# Side-chain changes in a minibinder against a LuxR family regulator

The starting design was a helical, 73-residue minibinder modelled against a LuxR family transcriptional regulator from Bacteroidota, possibly a single domain of it.

Target sequence: MINILIADDHTMFVDGMESILTGESDLVVVGRSYDGPSVIEFLKDHEVDLVLLDVNLPGMNGIEVCKEISLNYANVKVLAISMFNEESFVSEILNNGAKGYILKNTGREELLKAIRTVAKNDSYFSKDVTETIMKSLMNQRKASSKAVSSIPKLSRREKEVLRLIAQEFTTQEIADNLYISLKTVESHRSSLLSKLNARNSVGLVRIALENNLLD

Starting binder: SKARVEYIRMVMFAVIKYIEGQGHYDVAAKVQRLYDNWDGREPDRFVDAVTDQLEKLPGQLRDDLIGVALDLW

Backbone model:
């Protein structure tokens, strides 16, 4: 049994959702909350597996509610539901612990699939939300390479590749040493050049030495 | 960390669905299998295995998705 709290202040929408969910033998609607603080209050006294969370709740917005649940009710899963598919809004709710995000115009079958998926601790996003997430991730990458005011964090693999470049290993030798494809090595080189604002491997090594990145 | 593993899981779900939406079902299925079998340990090895499958994608799609995956380290 999946114990569901519906958190939305639009009573007709909540009625419609509860009607859909009560038709399912594995789903139990244990309550309704109409604002952010009442979600948190409900969780203190009731066993809830999943909160179906409208991101635009009055009082305490859905991002803040999601953050509070993530910090203090780790076993409770959040499935965000919204009329909005804006890049920054989607990104912010997911960064604050939501396991899924669907749109209010979703159909019955997608709603039920999303609930069951998120309850199993897997992620679920509507197709349109997925495209928004991917666009955001791709744009962050391009924006990140545009201006570097301080030395950025390097991944563990980027540090390994940088170290081998500084030891004058060829791209093929790096691929062989790390058991990855030549194409993957070139991707790491490109990332390093971008993050360190270097034009080539010579500049990359110089910047790495000047900033003690090879330790 | 636990939060880093959860973020990687969210991003990989989005990557798989995106690949499916682009019609590359064979690659999506292989990444899905890696995702389903990953226990959250050794995220660098997981990301490398995913990257190997992403290399099979054509052109800009491949380059974009490999970039997304490499940012997870």
């Amino acid at each position: 049994m999946i114990n569901i709290l519906i958190a939305d202040d639009h009573t007709m929408f909540v009625d419609g959702m509860e009607s859909i969910l009560t038709g399912e033998s594995d789903l139990v609607v244990v309550g309704r909350s109409y604002d952010g603080p009442s979600v948190i209050e409900f969780l203190k006294d009731h066993e809830v597996d999943l909160v179906l969370l409208d991101v635009n709740l009055p009082g305490m917005n859905g991002i803040e509610v999601c953050k509070e649940i993530s910090l203090n009710y780790a076993n409770v899963k959040v499935l965000a539901i919204s009329m909005f598919n804006e890049e920054s809004f989607v990104s912010e709710i997911l960064n604050n612990g939501a396991k899924g995000y669907i749109l209010k115009n979703t159909g019955r079958e997608e709603l039920l699939k999303a609930i069951r998926t998120v309850a199993k601790n897997d992620s679920y996003f509507s197709k349109d939300v997925t495209e928004t997430i991917m666009k955001s991730l791709m744009n962050q990458r391009k924006a990140s390479s545009k201006a570097v005011s301080s030395i950025p964090k390097l991944s563990r693999r980027e540090k390994e590749v940088l170290r081998l470049i500084a030891q004058e290993f060829t791209t093929q030798e790096i691929a062989d040493n790390l058991y990855i494809s030549l194409k993957t090595v070139e991707s790491h080189r490109s990332s390093l050049l971008s993050k360190l604002n270097a034009r080539n491997s010579v500049g990359l090594v110089r910047i790495a030495l000047e900033n003690n990145l090879l330790d | 960390s636990k939060a880093r593993v959860e973020y990687i899981r969210m991003v990989m779900f989005a990557v798989i669905k995106y690949i499916e939406g682009q019609g590359h079902y064979d690659v999506a299925a292989k990444v899905q299998r890696l995702y389903d079998n990953w226990d959250g340990r050794e995220p660098d090895r997981f990301v490398d295995a995913v990257t190997d499958q992403l290399e099979k994608l054509p052109g800009q799609l491949r380059d974009d998705l490999i970039g997304v995956a490499l940012d997870l380290w």

Binder helices 1 and 4 lay against a largely nonpolar stretch of the target that included F125, T130, M134, L137 and M138. Salt bridges joined binder E6 to target K99 and binder D71 to target R141. Helix 3 and the binder's tail reached a second, more polar patch around target R156, R157, T184 and H188. All structures and outcomes here are computed predictions, untested by experiment.

## Round 1: L65E

Binder L65, in helix 4, only grazed target M134 and M138. With glutamate there, predicted binding was reduced, and the change was dropped. The variant could not be placed reliably on the target. A charge may be costly beside these methionines, or the leucine may have supported the binder's own fold.

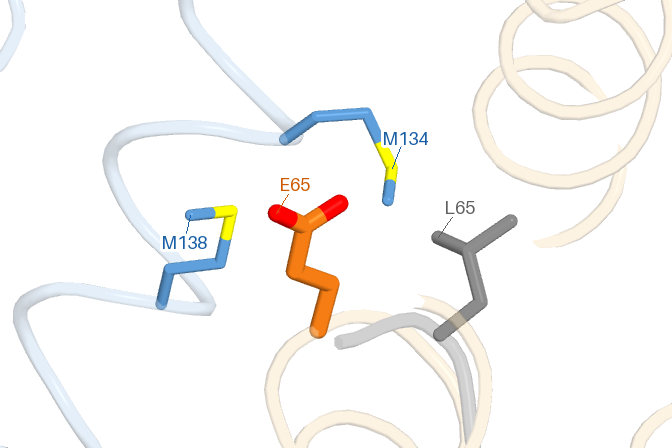
L65E beside target M134 and M138, with the old side chain in gray, the new one in orange and target residues in blue. These views use one predicted model apiece and draw its polar contacts as dashes; only those that persist from model to model count as bonds in the text.

## Round 2: R62N

Also in helix 4, binder R62 had no persistent contact with the target. Asparagine was predicted to be neutral and was not kept. It found no steady partner either, suggesting that this position contributed little to the interface.

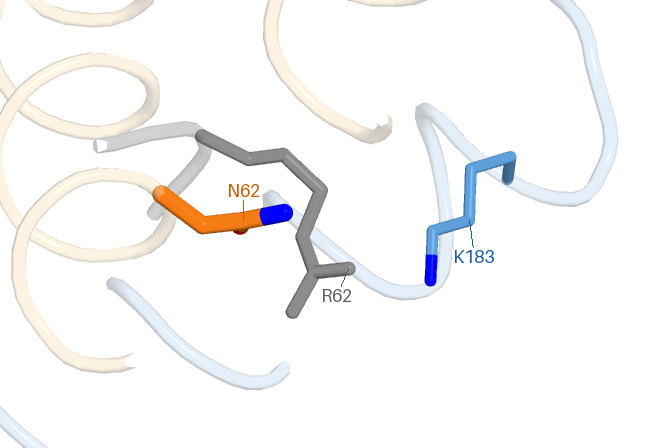
R62N, shown with target K183.

## Round 3: V68S

Binder V68 rested against target M134 and L137 from helix 4. The serine variant underperformed in silico, so valine stayed. No dependable bound structure emerged, but a small hydroxyl side chain would probably cover those nonpolar residues poorly.

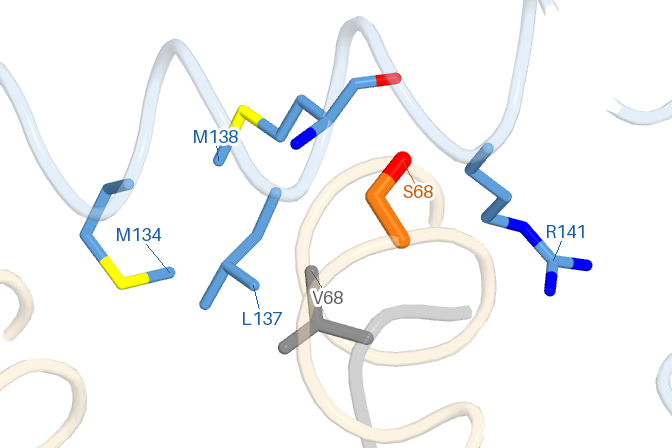
V68S laid onto the earlier design's pose, with target M134, L137, M138 and R141.

## Round 4: V68Y

The same valine, in contact with target M134 and L137, next became tyrosine. This was predicted to be deleterious and was discarded. The binding mode was uncertain, though the ring may have been too bulky for a site suited to a compact, nonpolar group.

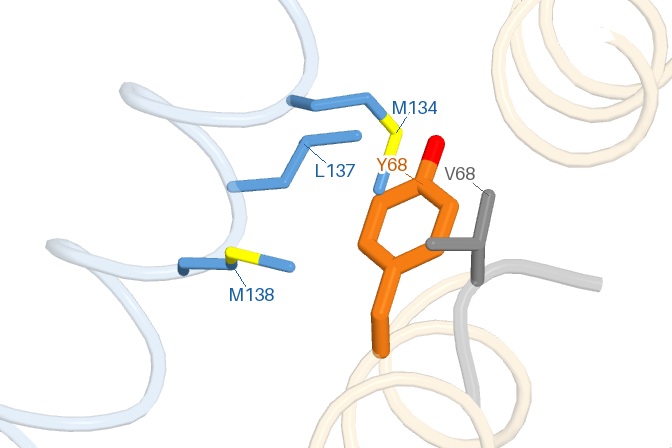
V68Y with target M134, L137 and M138.

## Round 5: G67D

Binder G67, in helix 4, hydrogen-bonded to target R141 through its backbone. Aspartate left predicted binding unchanged and was not adopted. D67 leaned on R141 and binder D48 gained hydrogen bonds to target S181 and T184, but binder D71 came near the similarly charged target E158. The gains and the repulsion may have cancelled.

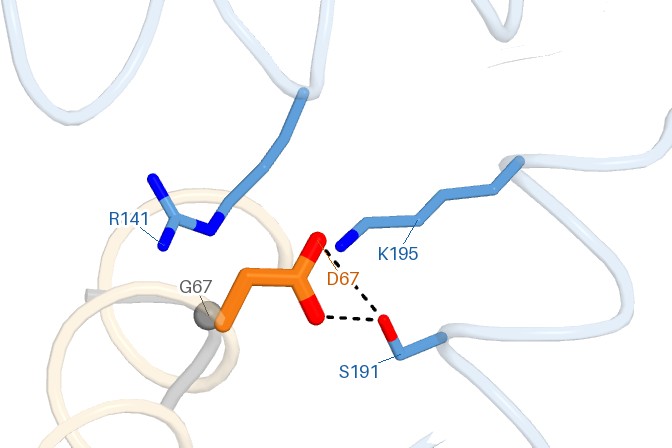
G67D with target R141, S191 and K195.

## Round 6: M10T

In helix 1, binder M10 touched target L94. Threonine was neutral in the prediction, and methionine remained. T10 hydrogen-bonded to target S123 and met F125, apparently trading the old contact for others of similar worth.

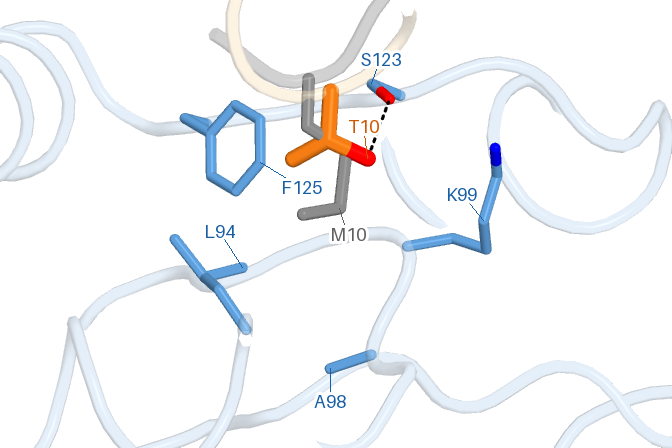
M10T among target L94, A98, K99, S123 and F125.

## Round 7: A14E

Binder A14, in helix 1, sat against target M134. Glutamate reduced predicted binding and was rejected. There was no trustworthy complex to inspect; most likely a long, charged side chain fitted poorly where a methyl group had met a nonpolar surface.

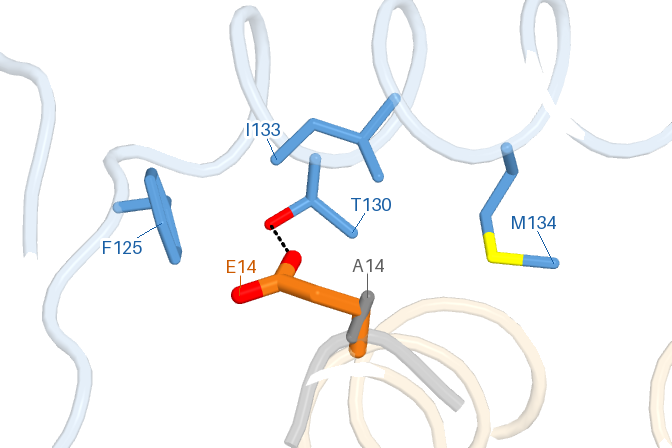
A14E with target F125, T130, I133 and M134.

## Round 8: K17H

Binder K17 lay along target T130 from helix 1. Predicted binding was unchanged with histidine, so lysine was retained. H17 only brushed T130. Elsewhere, binder D44 gained a salt bridge to target R157 and binder D48 a hydrogen bond to target T184, while binder D71 approached target E158. These shifts plausibly offset one another.

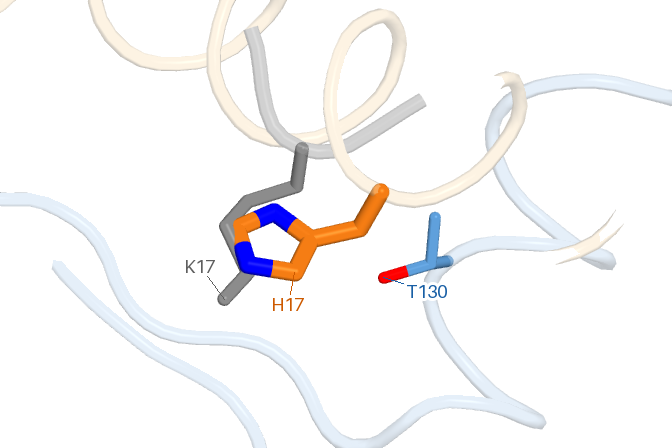
K17H next to target T130.

## Round 9: V68W

Tryptophan replaced binder V68, the helix 4 residue touching target M134 and L137. The variant underperformed the best design so far in silico and was set aside. Its placement was again unreliable. Together with serine and tyrosine, this suggested that the site needed both modest size and nonpolar character.

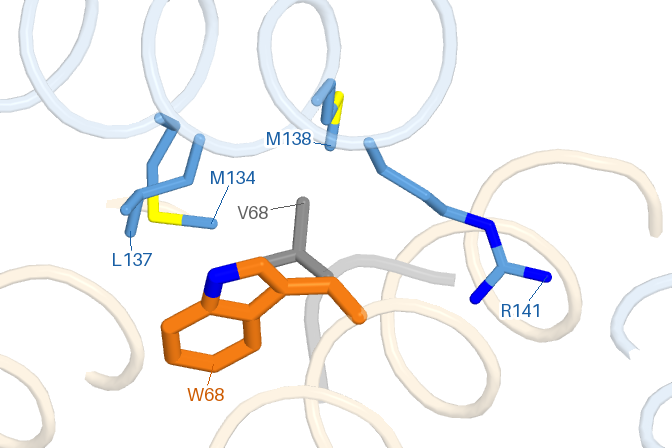
V68W with target M134, L137, M138 and R141.

## Round 10: D64I

Binder D64, in helix 4, contacted target M138. Isoleucine was predicted to be neutral, leaving the starting sequence as the best design so far. I64 still met M138, but binder V68 lost touch with target M134, which may have erased any benefit from the more hydrophobic side chain.

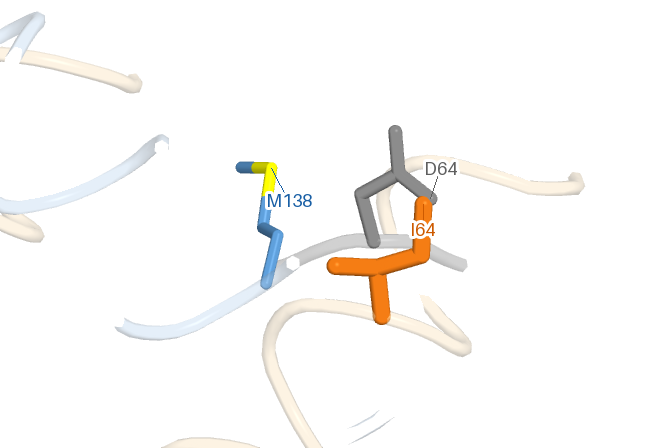
D64I beside target M138.

## Round 11: W73Q

The binder's terminal loop residue, W73, lay against target S155, R156, R157 and H188. Glutamine improved predicted binding and was carried forward.

Q73 stayed against R157, made a backbone hydrogen bond with R156 and hydrogen-bonded to H188. In helix 3, binder D44 gained a salt bridge to target R157, and binder D48 gained hydrogen bonds to the side chain and backbone of target S181. This polar patch probably suited a flexible amide better than a bulky indole.

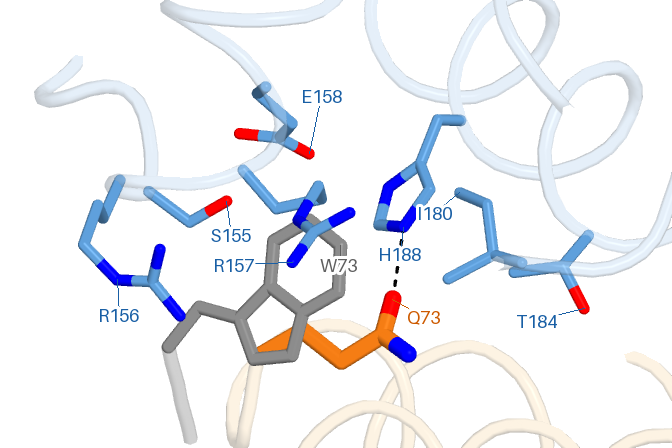
W73Q with target S155, R156, R157, E158, I180, T184 and H188.

## Round 12: V15M

Binder V15, in helix 1, touched target M134. The methionine variant outperformed the best design so far in silico and replaced it. M15 kept the M134 contact, while binder A14 now reached target T130 and binder V68 reached target M138. A longer, flexible nonpolar chain may have let both helices settle more closely.

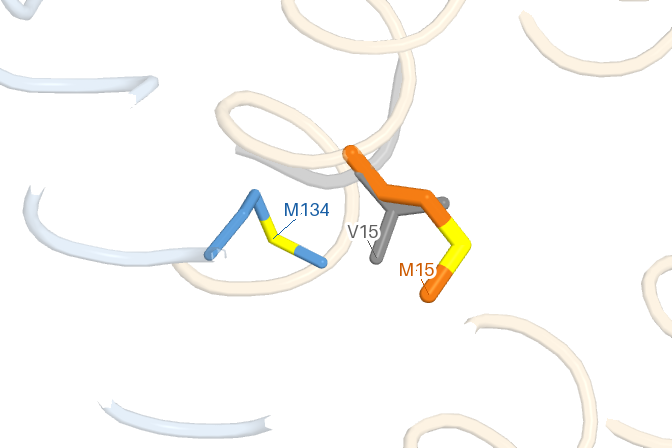
V15M beside target M134.

## Round 13: F13V

At this stage, binder F13 in helix 1 contacted target S123, Y124, F125 and T130. Valine was predicted to be beneficial and was kept.

V13 retained only S123 and F125. However, binder A14 exchanged its contact with target T130 for F125, and binder K17 gained a hydrogen bond to the F125 backbone. Removing the ring perhaps let neighboring residues approach the target loop, so a side chain that touches less can still serve the whole interface.

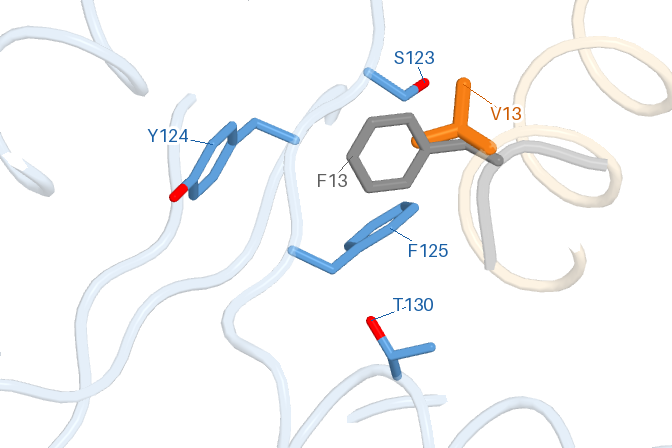
F13V with target S123, Y124, F125 and T130.

## Round 14: Q53E

Binder Q53, in helix 3, had no regular partner on the target. Predicted binding was unchanged by glutamate, which was not taken forward. E53 likewise made no lasting contact, so its charge was presumably too remote to matter.

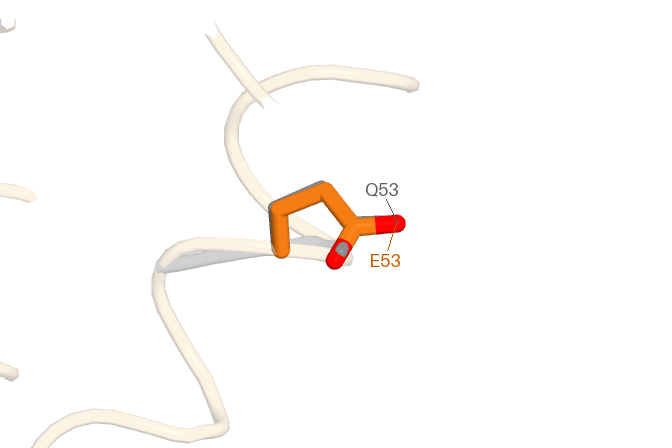
Q53E, with no target residue close enough to be drawn.

## Round 15: G21I

Binder G21, in helix 1, made only glancing contact with target K127. Predicted binding improved with isoleucine, and the change joined the best design so far. I21 nestled against target K127 and T130, although binder D48 lost a hydrogen bond to target S181. The new side chain likely filled vacant space beside the lysine's hydrocarbon stem and the threonine's methyl group. Replacing glycine may also have steadied the helix.

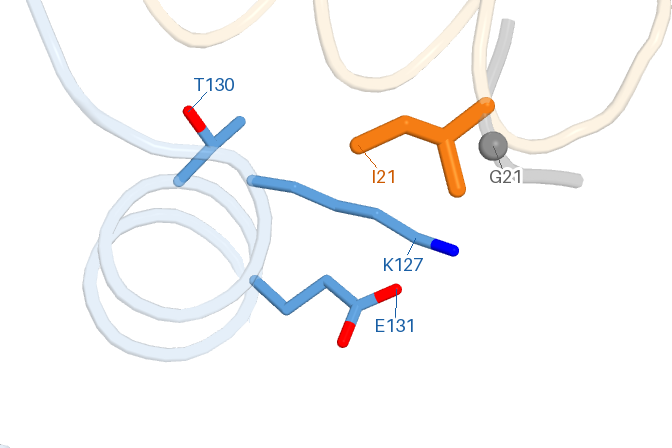
G21I with target K127, T130 and E131.

## Round 16: L65V

Binder L65 in helix 4 still skimmed target M134 and M138. Valine was neutral in silico, and leucine stayed. V65 lightly touched M138, and binder D48 gained a hydrogen bond to the backbone of target S181. Given the glutamate result, nonpolar character seemed to matter more here than exact shape.

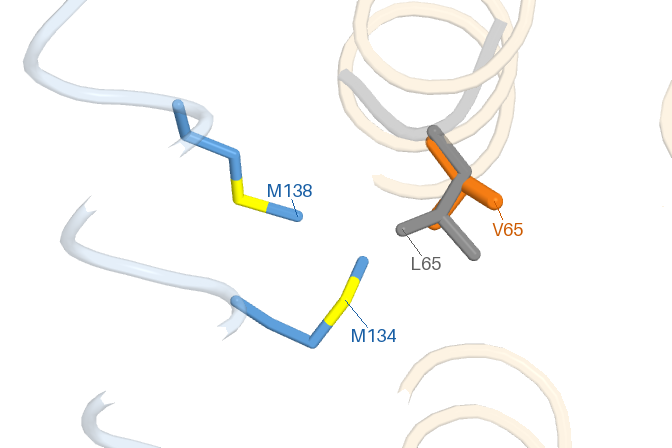
L65V beside target M134 and M138.

## The final design and what the target favors

The overall best design carried F13V/V15M/G21I/W73Q and far outperformed the start in silico.

Final binder: SKARVEYIRMVMVAMIKYIEIQGHYDVAAKVQRLYDNWDGREPDRFVDAVTDQLEKLPGQLRDDLIGVALDLQ

Its confidently modelled interface rested on helices 1 and 4, with binder Y35 in helix 2 adding a hydrogen bond to target D122. The polar patch around target R156 was absent from the final contacts, so they do not explain any lasting benefit of Q73.

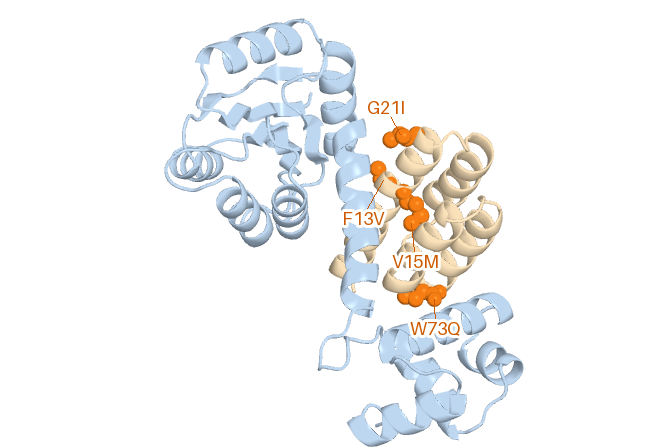
The whole final complex, with the target in pale blue, the binder in pale orange and side chains that differ from the start as orange spheres.

The predictions favored nonpolar coverage of the target surface from F125 to M138, with each binder side chain sized to its site: alanine at 14, compact valines at 13 and 68, methionine at 15 and isoleucine at 21. Binder Y18 also covered this surface but was never varied. Around it, binder K17 bonded to the target backbone, and the untested E6 and D71 paired with target K99 and R141. Glutamine was preferred to tryptophan at the binder's end, while positions 10, 17, 53, 62, 64 and 67 tolerated the alternatives tried.

The predictions argued against glutamate at binder positions 14 and 65, and against either a small polar residue or a large aromatic one at 68.